# Nanobody edits at the interface with a bacterial cupin domain protein

The target is a bacterial cupin domain protein: MIIDFNQIEEVRIDGFKGGRGELLTRNFVDACNKIMYSILKPGASSGFHTHVCNSEIIYIVSGIATFHYDDHVETATAGQVHYCPMGHSHYMENDTTENLVYFAVVPEHH

The starting binder is a nanobody (VHH), numbered sequentially rather than by an antibody scheme: EVQLVESGGGVVQPGGSLRLSCAASGFTISNQYMYWYRQAAGIERELIASINRNGRTLYVDSVKGRFTISRDNSENTMYLQMNSLRAEDTGLYYCASALRDPRIPGYYRLYWGQGTLVTVSS

A model of the two together, with the target as the first chain:
């Protein structure tokens, strides 16, 4: 199967996962995965969350992401992947003046 | 030497208010990521509020609308105003700051205070 994000309606979310600011996202969701192509607007942030029965894989397409991950902070740029394994906590922030564009997968661990 | 010292904890009745302080030394707080965490007995330490380098804040749902994080750059001190306190807010409260590690590009190490105890009981 091919997922074409251009055929998926973009959804605007304010305060994604309890965060702040705007996320524009295109999602494909089934029982095993949430697959996303997203734009996190300047100054926006996801909320702090723990992956209990899933994990998150975030590939940076463009911009600079700031990840607040467990007990440290890391930045990622185009071509890099942030991986939050099951049992770990994070939030992602766009602490810049440009759009942050990323691809993400949230696989479920049944 | 980097130090963070919390103060202002104490015993308060449900519905009461407390203001916690986090005095920093060895660095200036004005452009740092800073955090409040809490730890209830038998539970891992959890993030409850953060303030980024531009003063933008984030709160977990359990404290949103009741707690306010702020900082005073002239006093080099961060605050947590806690209103409408509940029994479940009882715990040890830590401040933290993320400081850039000069040896690792794009990496920030968290520095922690010793904690201040908040007890909410009737």
């Amino acid at each position: 199967m091919i997922i074409d994000f251009n055929q998926i309606e973009e959804v605007r979310i304010d305060g994604f996962k309890g965060g702040r600011g705007e996320l524009l996202t295109r999602n494909f969701v089934d029982a095993c995965n949430k697959i996303m192509y997203s734009i996190l607007k300047p100054g926006a942030s996801s909320g702090f969350h723990t992956h209990v029965c899933n994990s998150e894989i975030i590939y940076i397409v463009s911009g600079i992401a700031t990840f607040h991950y467990d007990d440290h902070v890391e930045t990622a740029t185009a071509g890099q992947v942030h991986y939050c394994p099951m049992g770990h906590s994070h939030y992602m922030e766009n602490d810049t003046t440009e759009n942050l564009v990323y691809f993400a997968v949230v696989p479920e661990h049944h | 030497e980097v130090q963070l010292v919390e103060s202002g904890g104490g015993v308060v009745q449900p519905g009461g208010s407390l203001r916690l302080s986090c005095a920093a030394s060895g660095f200036t707080i004005s452009n740092q990521y800073m955090y409040w965490y809490r730890q209830a007995a038998g539970i891992e330490r959890e993030l409850i509020a953060s303030i980024n380098r531009n003063g933008r804040t984030l709160y977990v749902d359990s404290v949103k609308g009741r707690f306010t994080i702020s900082r005073d750059n002239s006093e080099n001190t961060m605050y947590l105003q806690m209103n409408s306190l509940r029994a479940e807010d009882t715990g040890l409260y830590y401040c933290a700051s993320a400081l850039r590690d000069p040896r690792i590009p794009g990496y920030y190490r968290l520095y922690w205070g010793q904690g201040t105890l908040v007890t909410v009981s009737s």

All structures, and whether each edit helps or harms binding, are computed predictions that no experiment has checked.

## CDR2 and CDR1 near target Tyr91 and His68

The S50T mutant ranks about level with the starting design, which remains the template, the best design so far and the basis for the next edit. Binder Ser50, in CDR2, forms a hydrogen bond with target Tyr91, whereas threonine rests against that tyrosine without the bond. The added methyl group seems to be tolerated, with packing perhaps making up for the lost polar contact.

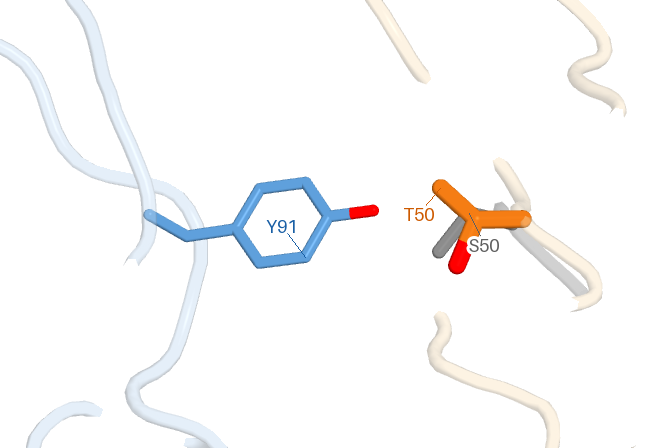
The S50T edit beside target Tyr91, with the old side chain in gray, the new one in orange and the target in blue. Each close-up shows one of several predicted models, with close polar atoms joined by dashes; only those that persist from model to model count as bonds in the text.

Y35W, in CDR1, gives a far poorer predicted binder and is discarded. Binder Tyr35 both lies against target His68 and hydrogen-bonds to it. The tryptophan mutant cannot be placed reliably on the target, so its contacts are unknown. An indole is larger than a phenol and lacks its hydroxyl, and either difference could spoil the pairing with the histidine.

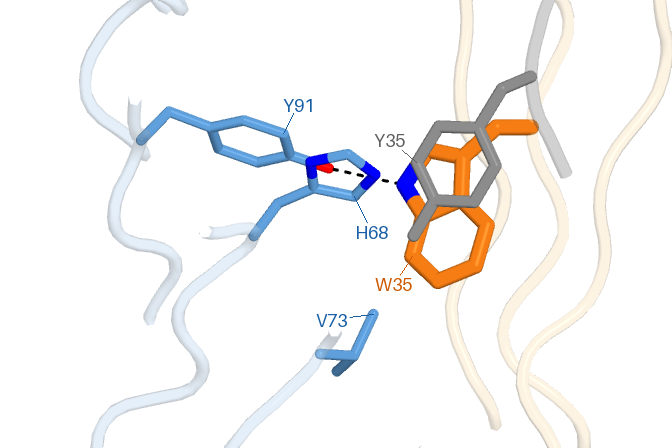
The Y35W edit with target His68, Val73 and Tyr91.

With L58Q, in CDR2, the design ranks far lower, and the template keeps its leucine. Binder Leu58 nestles against target Gly19, Gly47 and Tyr91, where glycine backbone and an aromatic ring offer a surface suited to a nonpolar side chain. No dependable complex is predicted for glutamine. Its amide may be costly to strip of water in such a place.

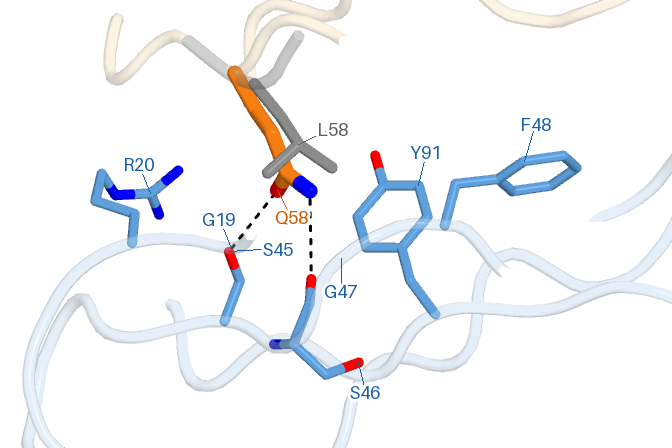
The L58Q edit among target residues including Gly19, Gly47, Phe48 and Tyr91.

L58T also ranks far below the template and is dropped. Its binding geometry is uncertain, so any explanation rests on chemistry. Threonine is shorter and more polar than leucine and branches closer to the backbone, which probably leaves it unable to span the patch between the target glycines and Tyr91.

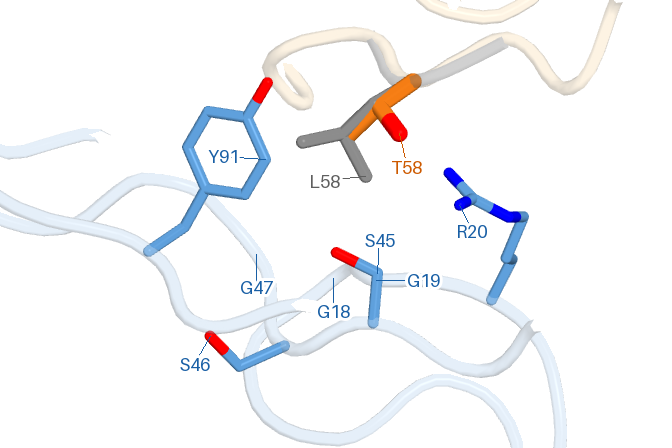
The L58T mutant laid onto the template's pose, near target Gly19, Gly47 and Tyr91.

## CDR3 and the target strand around Val73

The Y108W mutant is a better predicted binder and becomes the template. Binder Tyr108, in CDR3, pairs with target Val73 through a hydrogen bond between the backbones and also leans against that residue. Tryptophan preserves both interactions and extends to target Thr75, suggesting that the larger ring covers more of the strand.

Elsewhere, binder Arg56 gains a salt bridge with target Asp95, while binder Tyr33 and Asn52 lose their packing against target Thr66 and Glu93, respectively. The improvement may therefore reflect a small adjustment of the whole interface as well as the local contact.

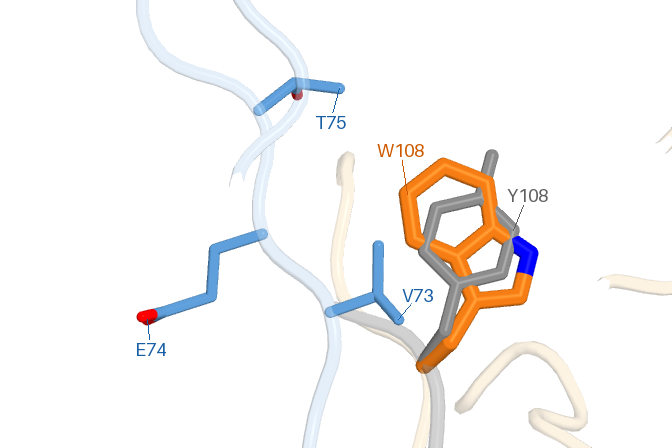
The Y108W edit alongside target Val73, Glu74 and Thr75.

R100P leaves the ranking essentially unchanged and is not carried forward. Neither arginine nor proline at this CDR3 position makes a lasting contact with the target. That may be why removing a charge and restricting the backbone here has so little effect.

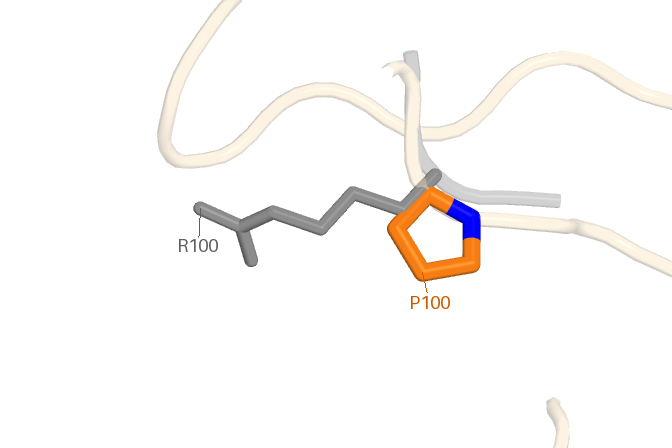
The R100P edit, with no target residue close enough to be drawn.

W108F ranks lower than the template, so tryptophan stays. Phenylalanine maintains the backbone hydrogen bond and the packing with target Val73 but no longer reaches Thr75. The salt bridge from binder Arg56 to target Asp95 disappears, and binder Tyr33 returns to target Thr66. This resembles the arrangement with tyrosine at position 108 and supports the inference that the reach of the indole matters more than aromatic character alone.

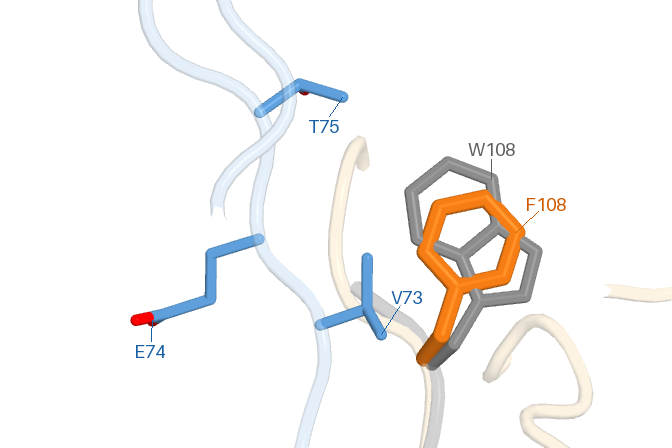
The W108F edit next to target Val73, Glu74 and Thr75.

At the neighboring CDR3 position, Y107M yields a poorer predicted binder and is set aside. Binder Tyr107 lies against target His72 and Glu74, and methionine touches the same residues, so the contacts alone do not explain the loss. A flat, rigid ring may fit this surface better than a flexible thioether chain.

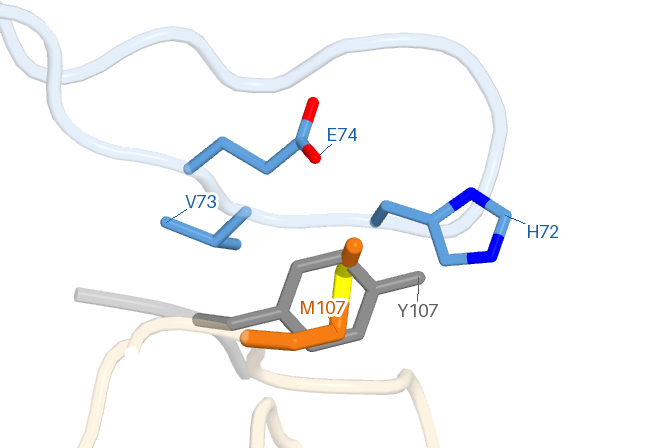
The Y107M edit with target His72, Val73 and Glu74.

## CDR1 at target His68 and CDR2 at target Arg20 and Tyr91

The Y35H mutant ranks far lower, and the template is unchanged. No trustworthy model emerges to show whether histidine keeps any of the packing or hydrogen bonding between binder Tyr35 and target His68. Histidine is aromatic and can form hydrogen bonds, but its reach is shorter. Since a larger and a smaller ring both fare badly, the site appears to depend on the particular shape of tyrosine and the placement of its hydroxyl.

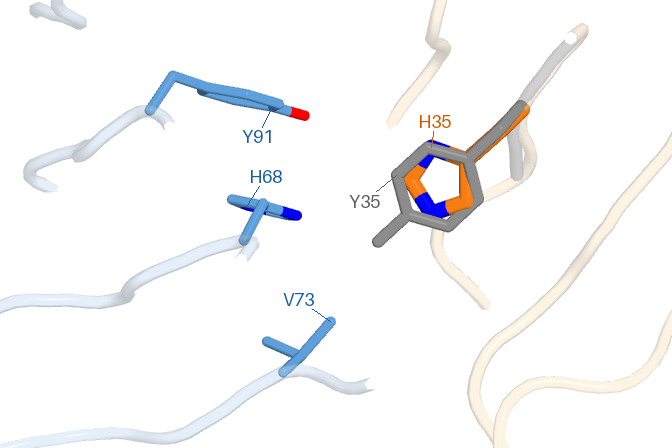
The Y35H mutant superimposed on the template's pose, with target His68, Val73 and Tyr91.

R56L, in CDR2, ranks higher and joins Y108W in the template. Binder Arg56 sits against target Arg20 and Gly43 and forms a salt bridge with target Asp95, but its positive charge lies close to that of Arg20. Leucine keeps the contact with Arg20 and Gly43 while giving up both the repulsion and the salt bridge. Relief of the repulsion plausibly outweighs the lost ion pair. An arginine also has a hydrocarbon stem, so a nonpolar residue can be a suitable neighbor for it.

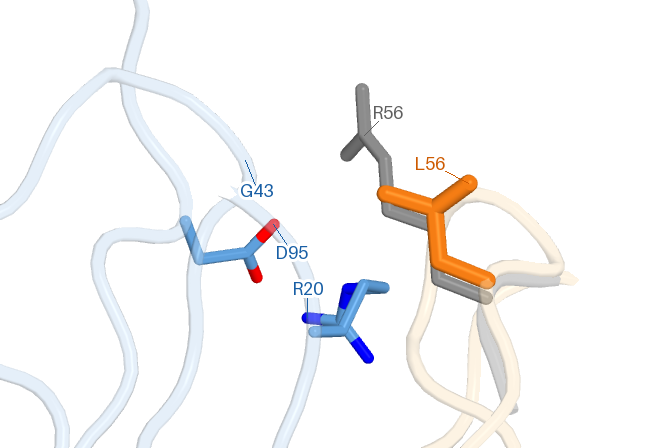
The R56L edit near target Arg20, Gly43 and Asp95.

S50L makes a far poorer predicted binder and is not retained. Leucine has no side-chain group to replace the hydrogen bond from binder Ser50 to target Tyr91, and the mutant has no well-defined position on the target. Because threonine loses that bond at no evident cost, the greater bulk of leucine, perhaps together with its lack of polarity, is the likelier cause.

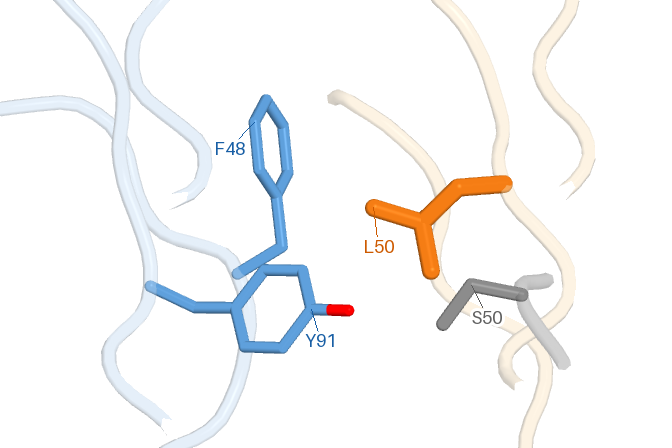
The S50L edit beside target Phe48 and Tyr91.

## CDR3 near target Asp71 to Glu74 and CDR2 near target Tyr91

The R109T mutant ranks on a par with the template, which keeps its arginine. Binder Arg109, in CDR3, only grazes target Asp71, and threonine has no persistent partner, while binder Tyr33 picks up contact with target Thr66. Although arginine and aspartate carry opposite charges, this glancing pair seems to contribute little.

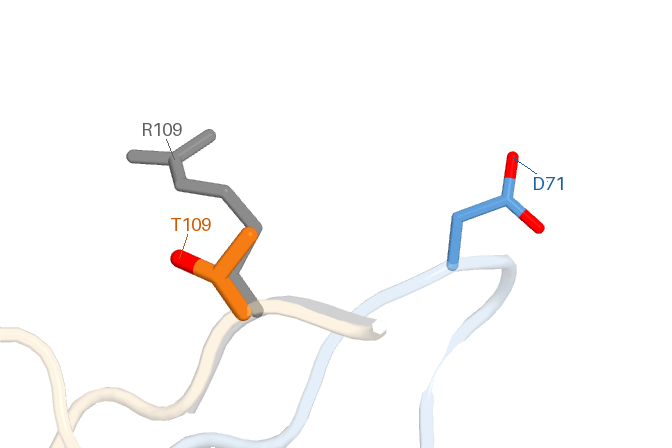
The R109T edit with target Asp71.

With S50N the design ranks lower, so serine remains. Asparagine hydrogen-bonds to target Tyr91, as binder Ser50 does, and adds packing against it, so no lost contact accounts for the result. Taken with threonine and leucine, it suggests a confined space in which a slightly larger residue is tolerated and further bulk is increasingly costly.

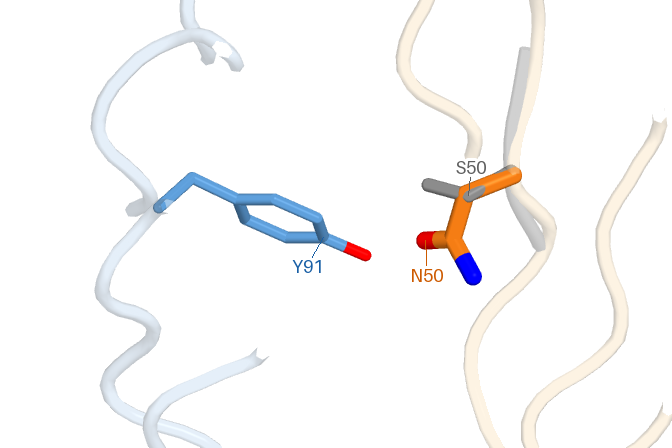
The S50N edit next to target Tyr91.

Y107A is a far poorer predicted binder than the template and is discarded. Removing the ring of binder Tyr107 abolishes its packing with target His72 and Glu74, leaving only a faint touch on Val73. Elsewhere, binder Tyr33 and Asn52 settle against target Thr66 and Glu93, and the backbone of binder Gly106 gains a hydrogen bond to target Thr75. These gains apparently cannot replace the surface that the ring covers.

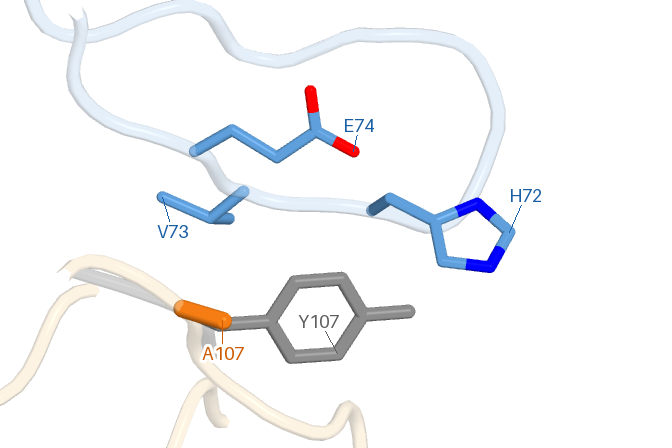
The Y107A edit alongside target His72, Val73 and Glu74.

L58K ranks far lower and is not adopted. The predicted complex is too uncertain to show what replaces the contacts of binder Leu58 with target Gly19, Gly47 and Tyr91. Lysine offers a long hydrocarbon chain, but that chain is unbranched and ends in a charge. Together with glutamine and threonine, it points to a patch that prefers the shape and nonpolar surface of leucine.

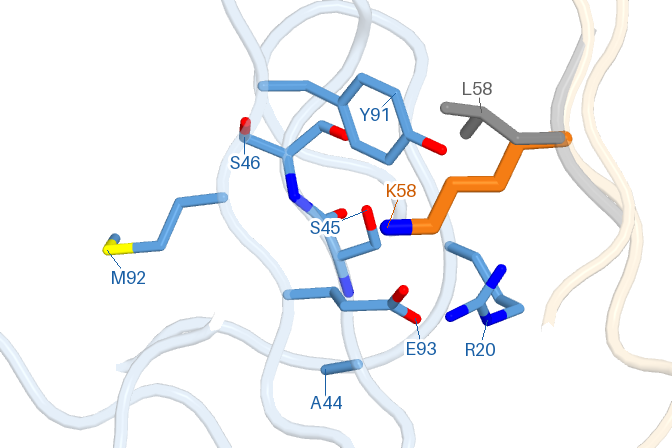
The L58K mutant placed on the template's pose, near target Arg20, Ser45, Tyr91 and Glu93.

The Y107Q mutant ranks below the template, and tyrosine is retained. Glutamine merely brushes target Val73 and Glu74, in place of the fuller contact of binder Tyr107 with His72 and Glu74. Binder Tyr33 and Ala98 gain packing with target Thr66 and Val73, respectively. Glutamine and methionine both cost less than alanine, which suggests that a longer side chain recovers part of what the ring provides.

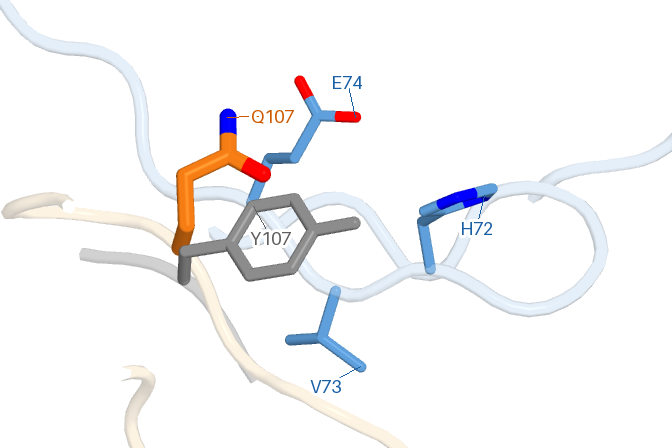
The Y107Q edit with target His72, Val73 and Glu74.

## The whole interface

The best design overall is R56L/Y108W, a far better predicted binder than the starting nanobody, and its interface is modelled with confidence.

Its sequence is: EVQLVESGGGVVQPGGSLRLSCAASGFTISNQYMYWYRQAAGIERELIASINRNGLTLYVDSVKGRFTISRDNSENTMYLQMNSLRAEDTGLYYCASALRDPRIPGYWRLYWGQGTLVTVSS

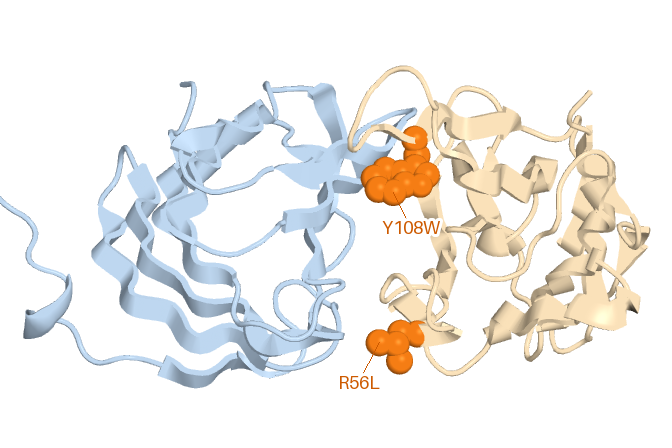
The final complex, with the target in pale blue, the binder in pale orange and the R56L/Y108W side chains as orange spheres.

The predictions favor a binder whose CDR3 runs along target Asp71 to Thr75, with the backbones of binder Gly106, Trp108 and Leu110 hydrogen-bonded to those of target Thr75, Val73 and Asp71, respectively. Large aromatic side chains suit this stretch. Of the residues tried, tyrosine is best at binder position 107, against target His72 and Glu74, and tryptophan at 108, against target Val73 and Thr75. Smaller or more flexible replacements are disfavored. Binder positions 100 and 109 have little or no contact with the target, and the edits tried there bring neither gain nor loss.

In CDR1 and CDR2, the predictions favor binder Tyr35 against target His68, a small serine or threonine at binder position 50 beside target Tyr91, and binder Leu58 on the patch formed by target Gly19, Gly47 and Tyr91. At binder position 56, next to target Arg20, uncharged leucine is preferred to arginine even at the price of a salt bridge. The modelled interface also includes polar contacts from binder Tyr33, Arg53 and Asn54 to target Asp95 and from binder Asn52 to target Glu93, along with framework Leu47 and Val60 of the binder against target Phe48, although no edit tests their importance. The changes to avoid, by these predictions, are a differently sized ring at binder position 35, added bulk beyond threonine at 50, a positive charge at 56, and a polar or charged side chain at 58.